The target is an AraC effector-binding domain-containing protein from Staphylococcus: MNYIIEELPTLSVIGEKKIYATGQKAQENIFMFWMEFDDSGKKDQLLELGNNQLPGLLGVCKPHDSGEIHYLIGVTSEHKYDKWRNIELEGGRYLVFDAKGPVPESIKKAMQQINKDILPKLDYEIRHAPFFELYKEGAIREDDYVTEIWLPIV

The starting design is an 88-residue minibinder: MSKKEKEEKRMKEIRKEIKEFVKELKKSDDPSEVLFELLDKIGLDGLYNLGDTYFLSGLLWVVKNYRDYSDEEIIEALEKKIKNYLFN

Predicted starting complex, target first:
């Protein structure tokens, strides 16, 4: 599994946010959050507000020193709205991985490769900062669909 | 048994596995492989999302640098990270 290095400015992502008390609770519940979100009609509302600094829908995972995980589904935007919550993506360098194939199977496969094969041999230090998935426009069930996975590095 | 008592019991079992892991870590040329064996033994072998990647990166940092620390420091660091992932 190959990756590239990209650099971002500091960006704001607006959307719907859930807070999970532990990493395990996040693991157990993020899929259901996506299902609820997809059924809610909020995707189209958020996509109309996005500024396309990163084009598409983001799943942002922010770990906290408390052990909580804040997870936000949203779009990049420079504006604040009372209706929407936000997470700030830190400016700096990221590793970017391509997860090719139908969602969600492609993401599970990619995360297994990253976690078991890439991370142990990685020469970069992972920052304590938000990670995210990027879902660009397209048919997410197709074999040629590509989800991007962005990991913040020092 | 209360929620707290169940968590304490599980953490006692996990600490025993961490102690055995530290012994195996010192004998191994592949610290990450031994770490994944530990995770399997304590029921944390199905890590798939971005929160899991952060958790794993913290564990891997400890095992990559184990030569700089005492056994007790390694045990305590791993126990704390695992407890926070499971129970907070």
């Amino acid at each position: 599994m190959n990756y590239i290095i990209e650099e971002l400015p500091t960006l704001s992502v607006i959307g719907e946010k859930k807070i999970y008390a532990t990493g395990q609770k996040a693991q157990e519940n993020i899929f259901m959050f996506w299902m609820e979100f997809d059924d809610s009609g909020k995707k189209d509302q958020l996509l109309e507000l996005g500024n396309n600094q990163l084009p598409g829908l983001l799943g942002v995972c922010k770990p906290h020193d408390s052990g909580e995980i804040h997870y936000l589904i949203g779009v990049t935007s420079e504006h604040k709205y009372d209706k929407w919550r936000n997470i700030e993506l830190e400016g700096g360098r990221y590793l970017v991985f391509d997860a090719k194939g139908p969602v969600p199977e492609s993401i599970k496969k990619a995360m297994q490769q990253i976690n078991k094969d890439i991370l142990p041999k990685l020469d970069y230090e992972i920052r304590h900062a938000p990670f995210f998935e990027l879902y660009k426009e397209g048919a997410i069930r197709e074999d040629d669909y590509v989800t991007e996975i962005w990991l913040p590095i020092v | 048994m209360s929620k707290k008592e169940k968590e304490e019991k599980r953490m006692k079992e996990i600490r025993k596995e961490i102690k055995e892991f530290v012994k195996e870590l010192k004998k191994s040329d592949d610290p990450s492989e031994v770490l994944f064996e530990l995770l399997d033994k304590i029921g944390l072998d199905g890590l798939y999302n971005l929160g899991d990647t952060y958790f794993l990166s913290g564990l891997l940092w400890v095992v990559k640098n184990y030569r700089d620390y005492s056994d007790e420091e390694i045990i305590e660091a791993l126990e704390k990270k695992i407890k926070n992932y499971l129970f907070n």

The site on the target includes strand residues Cys61, Pro63 and Phe131, one helix carrying Gln24 and Gln27, another running through Lys108, Met111, Asn115 and Leu119, and a loop around His128. The binder meets it mainly with its third helix, the preceding loop and its C-terminal end. All complexes here are computed, and their effects on binding are judged from the models without any measurement. Each variant is compared with the template, the best design so far. Changes are always to the binder, and the partners they touch are the target's.

Is L50Y/Y85F a stronger binder than the template, or a weaker one? Leu50 packs on target Cys61, Met111, Phe131 and Phe132, while Tyr85 lies against Gly23 and Gln24, hydrogen-bonding backbone to backbone. The prediction is weaker. Phe85 keeps those contacts, but Tyr50 only grazes Gln27 and Ile30, suggesting that the ring fits poorly in leucine's hydrophobic pocket.

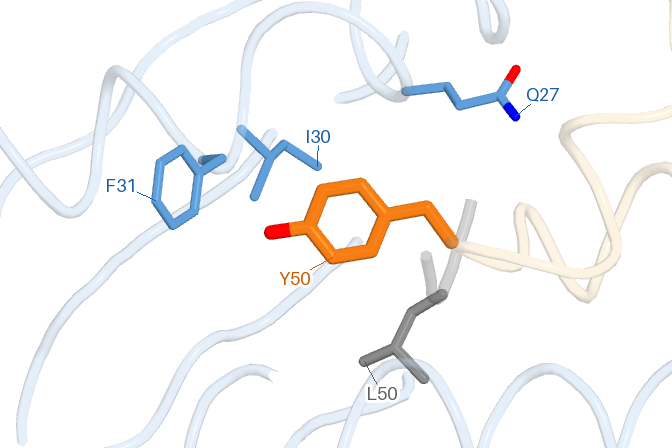
L50Y near target Gln27, Ile30 and Phe31, with the old binder laid onto the new pose, the old side chain gray, the new one orange and target residues blue. Throughout, dashed lines are the polar contacts of just the one model drawn; the text counts only contacts that most of the models share.

What happens to binding with Y48W/L50F? Tyr48 rests on target Lys108, and Leu50 fills the pocket by Met111. Predicted binding falls sharply. Trp48 shifts to Gln112, Asn115 and Lys116, while Phe50 just brushes Gln27. A second aromatic has left the pocket, so shape may matter as much as hydrophobicity.

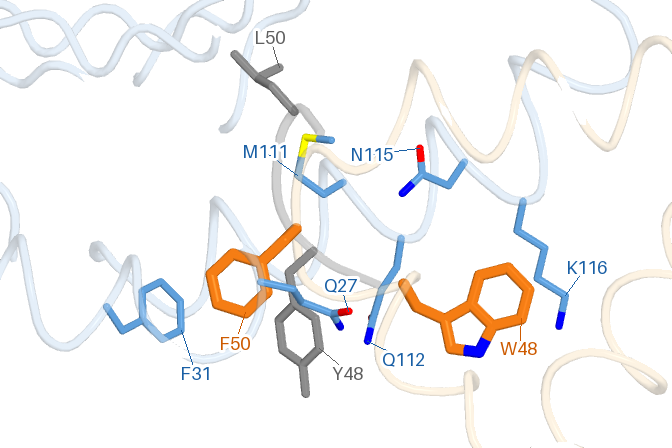
Y48W/L50F near target Gln27, Met111, Gln112 and Asn115, with the old binder overlaid on the new pose.

Gain, loss or no change from L60Y/N88M? Leu60 packs on target Leu119 and Pro120, and Asn88 hydrogen-bonds to the backbone of Ala21 and Ser66. The models show a large loss. Tyr60 keeps the packing and bonds to the Asn115 backbone, but binder Phe36 loses Pro120, and Met88 lacks the amide that made Asn88's bonds. Either change could be responsible.

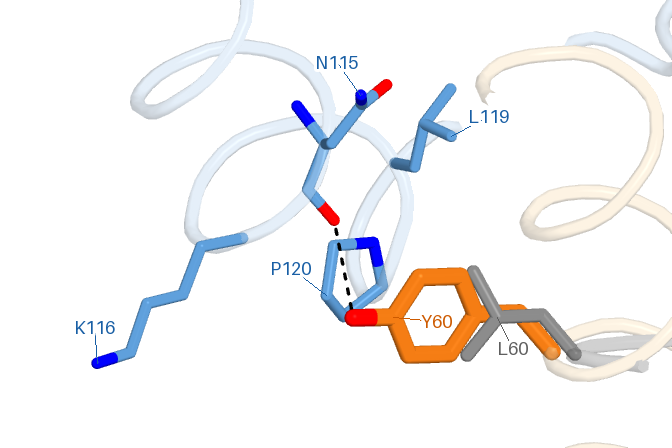
L60Y beside target Asn115, Lys116, Leu119 and Pro120.

Suppose we claim that Y48F/Y85P/N88H impairs recognition. True? The old residues touch target Lys108, Gly23 and Gln24, and Ala21 and Ser66, respectively. True, and severely so in the prediction, which finds no reliable placement for the binder. Proline lacks a backbone NH and may disrupt the fourth helix, though the three changes cannot be separated.

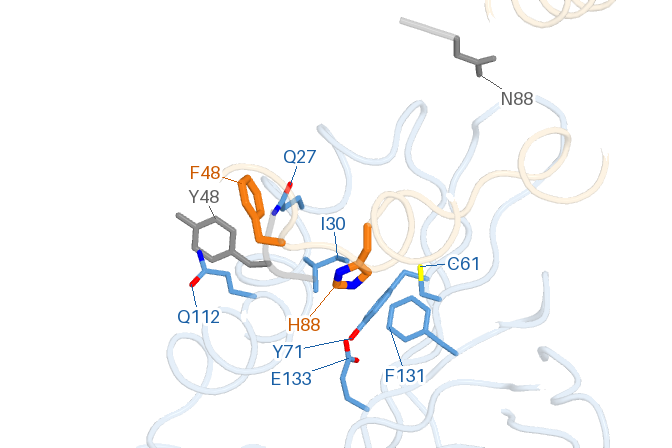
Y48F and N88H, shown with target Gln27, Cys61, Gln112 and Phe131.

Which describes Y54L/Y85A, stronger or weaker? Tyr54 packs on target Pro63, His128 and Phe131 and hydrogen-bonds to His128; Tyr85 covers Gly23 and Gln24. It is predicted to be much weaker, with no dependable binding arrangement. Removing two broad rings plausibly takes away too much packing surface.

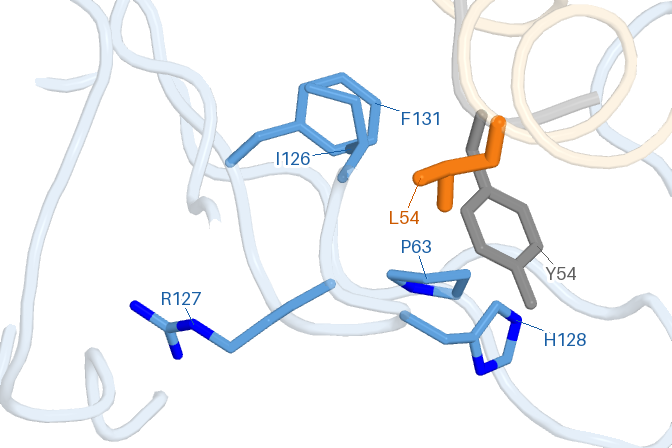
Y54L among target Pro63, His128 and Phe131.

Where does binding go with Y48F/Y54F/Y85F? These tyrosines sit against target Lys108, His128 and Gly23, respectively, and each gives up only its hydroxyl. It likely goes down. All three rings keep their packing, and Phe48 adds Gln112, but Phe54 cannot hydrogen-bond to His128, one possible cause. Binder Asp52 also loses Gln27.

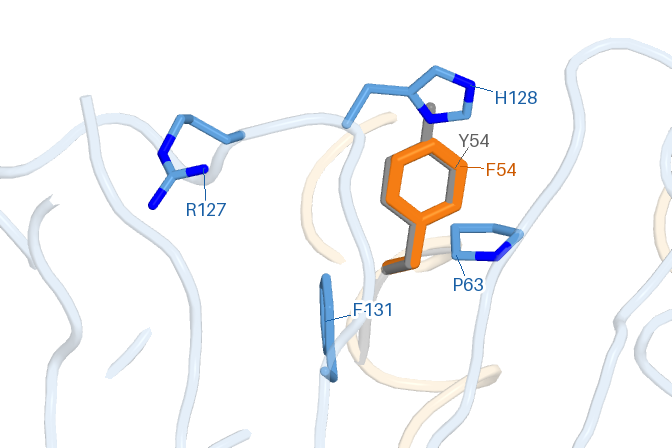
Y54F beside target Pro63, Arg127, His128 and Phe131.

Is L47F/L50Y a gain, a loss or neither? Leu47 bonds through its backbone to target Asn115, and Leu50 occupies the pocket. A loss is predicted. Phe47 keeps the backbone bond, but Tyr50 moves to Ile30 and Ile107, and binder Tyr54 trades His128 for the Ala129 backbone. The ring at 50 appears to unsettle the third helix.

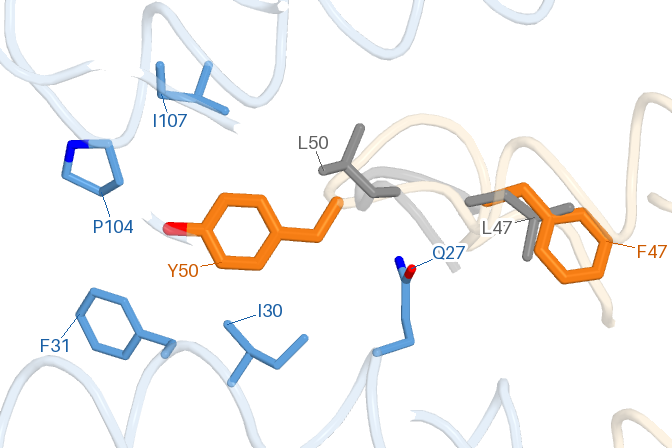
L47F/L50Y near target Gln27, Ile30 and Ile107, with the old binder superimposed on the new pose.

Would it be true to say that L44D/L56V impairs recognition? Leu44 skims target Gln24, and Leu56 packs on Asn115. True, according to the models. Asp44 finds no lasting partner, and although Val56 touches Asn115 and Leu119, binder Thr53 loses Leu119. The contacts explain little here; valine's modest helix propensity might contribute.

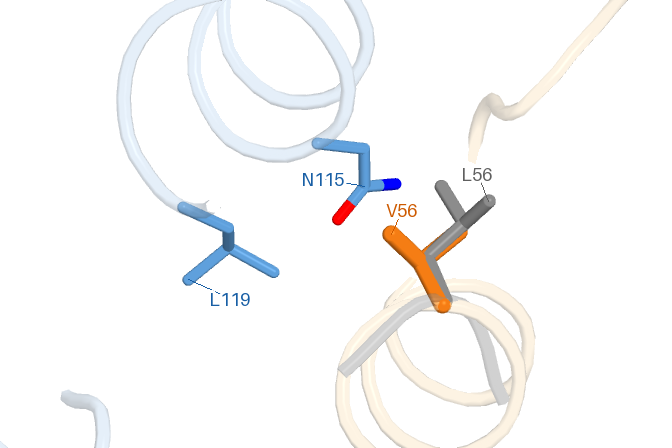
L56V next to target Asn115 and Leu119.

Should L44N/Y85E/F87M bind more strongly or more weakly? Leu44 and Phe87 lightly touch target Gln24 and Thr22, respectively, while Tyr85 packs on Gly23 and Gln24. It is expected to bind far more weakly, and no convincing complex emerges. Every variant so far without a ring at 85 has ended this way, though each carries other changes.

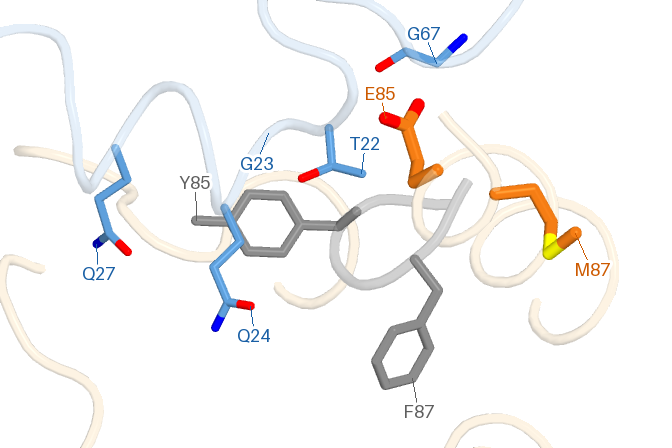
Y85E/F87M laid onto the earlier design's pose, near target Thr22, Gly23 and Gln24.

What does D45E/Y85F do to binding? Asp45 has no stable target contact, and Tyr85 lies on Gly23 and Gln24. Predicted binding drops. Glu45 is equally unengaged, Phe85 preserves the packing and backbone bonds, and binder Leu56 even adds Leu119, so the contacts leave this result unexplained.

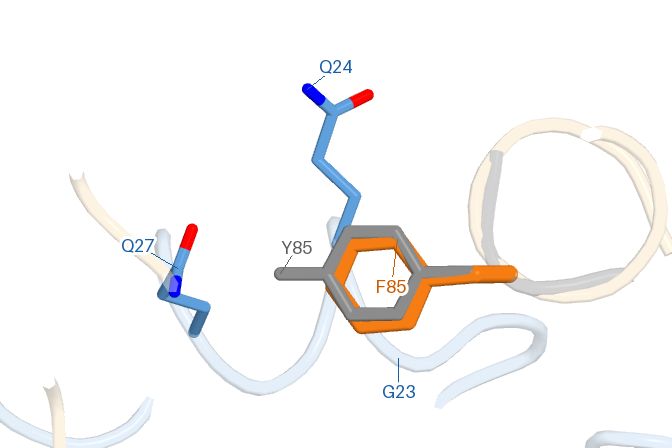
Y85F against target Gly23, Gln24 and Gln27.

Gain, loss or no change from Y48F/W61R/L86F? Tyr48 touches target Lys108, Trp61 has no regular partner, and Leu86 grazes Thr22 and Gln24. This is a predicted gain, and all three changes enter the template. Arg61 forms a salt bridge with Glu125 and bonds to the Ile126 backbone, Phe86 packs on Gln24, and Phe48 spans Lys108 and Gln112. Pairing opposite charges is an attractive explanation, but no change is tested alone.

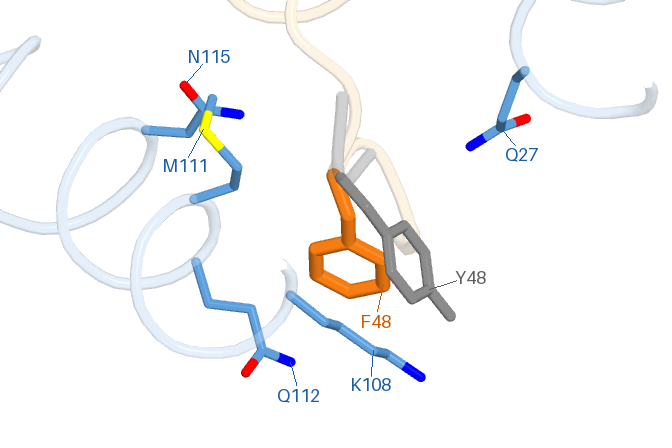
Y48F near target Lys108, Met111 and Gln112.

True or false: L47I/L56M/N84F impairs recognition? Leu47 bonds through its backbone to target Asn115, Leu56 packs on that residue, and Asn84 brushes the region around Ser66. The prediction says true. Met56 keeps Asn115 and Phe84 packs on Ser66 and Gly67, but Ile47 loses the backbone bond, perhaps because branching alters the loop. Binder Thr53 also loses Phe131, and Arg61 its bond to Ile126.

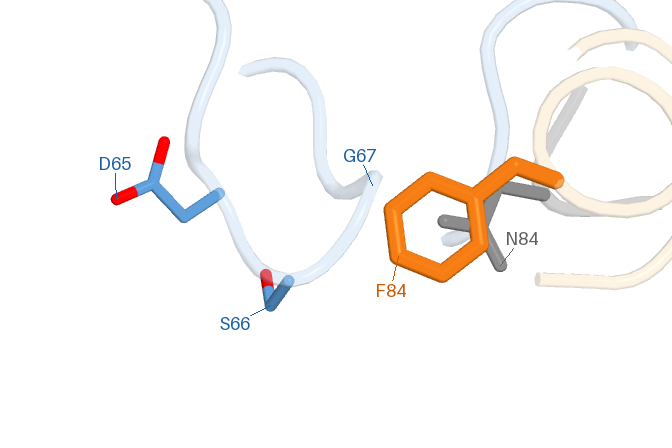
N84F beside target Asp65, Ser66 and Gly67.

Does G51Y/D52G make a stronger binder or a weaker one? Gly51 is in faint contact with target Cys61, and Asp52 with Gln27 and Asn115. The modelled binder is stronger, and both changes are carried forward. Tyr51 packs on Gly23, Cys61 and Ile69, apparently filling space that glycine left empty, while Gly52 may allow a closer approach. Binder Asn49 gains a hydrogen bond to Gln27, although Leu50 gives up Cys61 and Thr53 loses some packing.

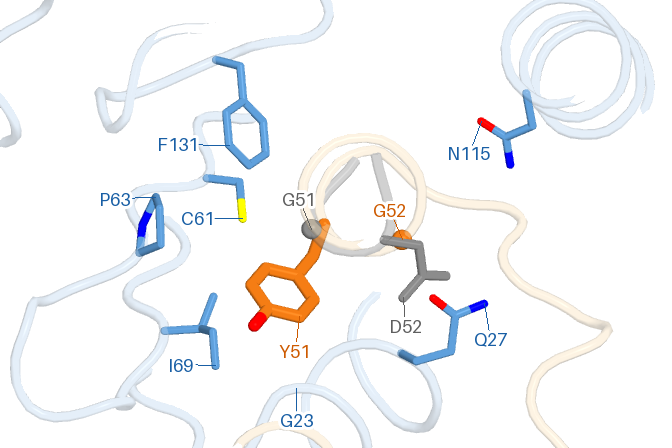
G51Y/D52G with target Gly23, Gln27, Cys61 and Ile69.

What happens to binding with D40E/Y54F/Y85F? Asp40 makes no lasting contact, Tyr54 hydrogen-bonds to target His128, and Tyr85 covers Gly23 and Gln24. It likely decreases. Glu40 stays unengaged and both rings keep their packing, with Phe85 adding Gln27. The missing bond to His128 is again the clearest suspect.

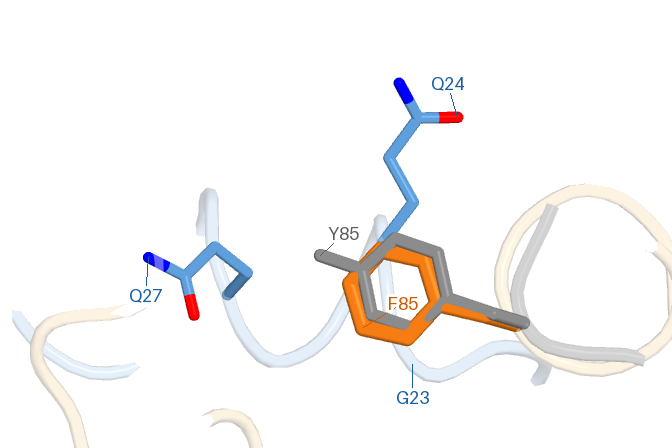
Y85F alongside target Gly23, Gln24 and Gln27.

Do we gain or lose with N49G/L50D? Asn49 hydrogen-bonds to target Gln27, and Leu50 now packs on Met111, Phe131, Phe132 and Glu133. We lose, by prediction. Gly49 gives up its bond, and Asp50 puts a negative charge among nonpolar residues and close to Glu133. Both the burial and the repulsion are probably costly.

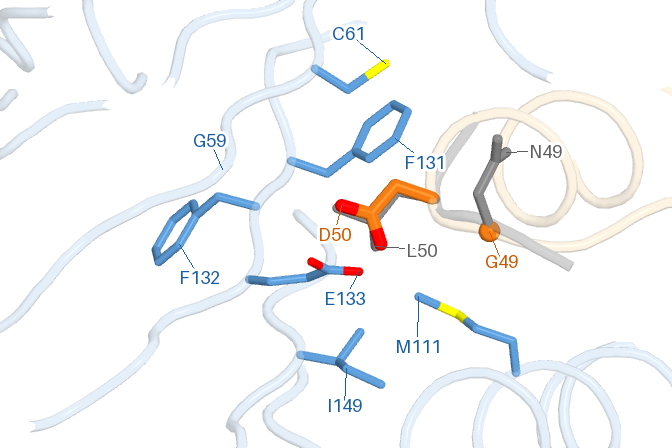
N49G/L50D with target Met111, Phe131 and Glu133.

Take the claim that T53V/Y85F/F86L impairs recognition. Does it hold? Thr53 hydrogen-bonds to target Asn115, while Tyr85 and Phe86 both pack on Gln24. It holds, with a large predicted impairment. Val53 packs on Met111, Leu119 and Leu151 but has no hydroxyl for Asn115. Leu86 scarcely reaches Gln24, and Phe85 loses the backbone bond to Gly23, so both regions may contribute.

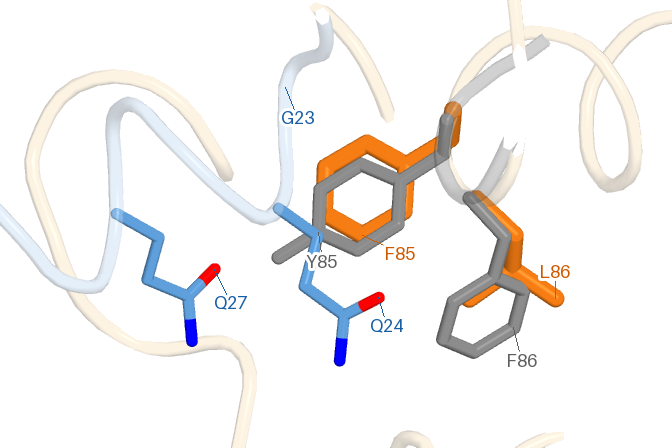
Y85F/F86L near target Gly23, Gln24 and Gln27.

Stronger or weaker with L50D/Y54F? Leu50 sits in the pocket by target Met111, and Tyr54 bonds to His128 and packs on Phe131. Predicted binding is far weaker. Asp50 hardly touches Lys108 and Met111, Phe54 loses both the bond and Phe131, and binder Phe48 shifts toward Asn115. Weakening two neighboring anchors seems to let the interface slip.

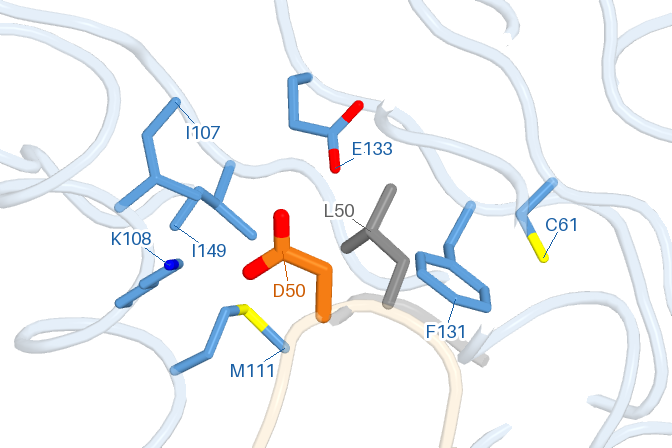
L50D near target Lys108, Met111, Phe131 and Glu133.

And what does D40E/Y85F do to binding? Asp40 has no steady partner, and Tyr85 packs and bonds at target Gly23 and Gln24. Binding likely stays put, and the template is retained. Glu40 remains free and Phe85 keeps the same contacts, so the hydroxyl at 85 looks dispensable here. This variant differs from D40E/Y54F/Y85F only at 54, which ties that earlier predicted loss to Y54F.

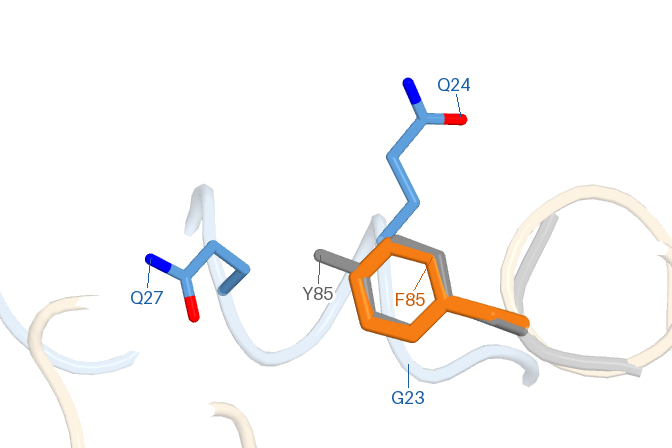
Y85F with target Gly23, Gln24 and Gln27.

The best design overall carries Y48F/G51Y/D52G/W61R/L86F, has a confidently modelled interface and is predicted to bind far better than the start: MSKKEKEEKRMKEIRKEIKEFVKELKKSDDPSEVLFELLDKIGLDGLFNLYGTYFLSGLLRVVKNYRDYSDEEIIEALEKKIKNYFFN

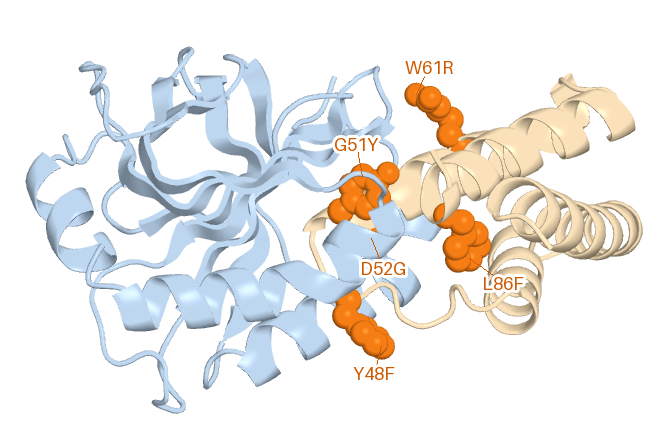
The whole final complex, with the target pale blue, the binder pale orange and side chains that differ from the start as orange spheres.

So what does this target want from a binder? The predictions favor a core of leucine at 50 against target Met111 and Phe131, tyrosine at 51 over Cys61 and Ile69, and tyrosine at 54 with its hydroxyl reaching His128. Around it they favor keeping polar partners: Thr53 and the Leu47 backbone for target Asn115, Asn49 for Gln27, and Asn88 for the Ala21 and Ser66 backbone. At the edges they favor Arg61 opposite target Glu125, Leu60 on Leu119 and Pro120, Phe48 on Lys108, and rings at 85 and 86 against Gln24.

They disfavor aromatics or aspartate at 50, loss of the hydroxyl at 54 and removal of the ring at 85. Only the hydroxyl at 54 is isolated by a direct comparison, so the other preferences remain inferences from changes made together.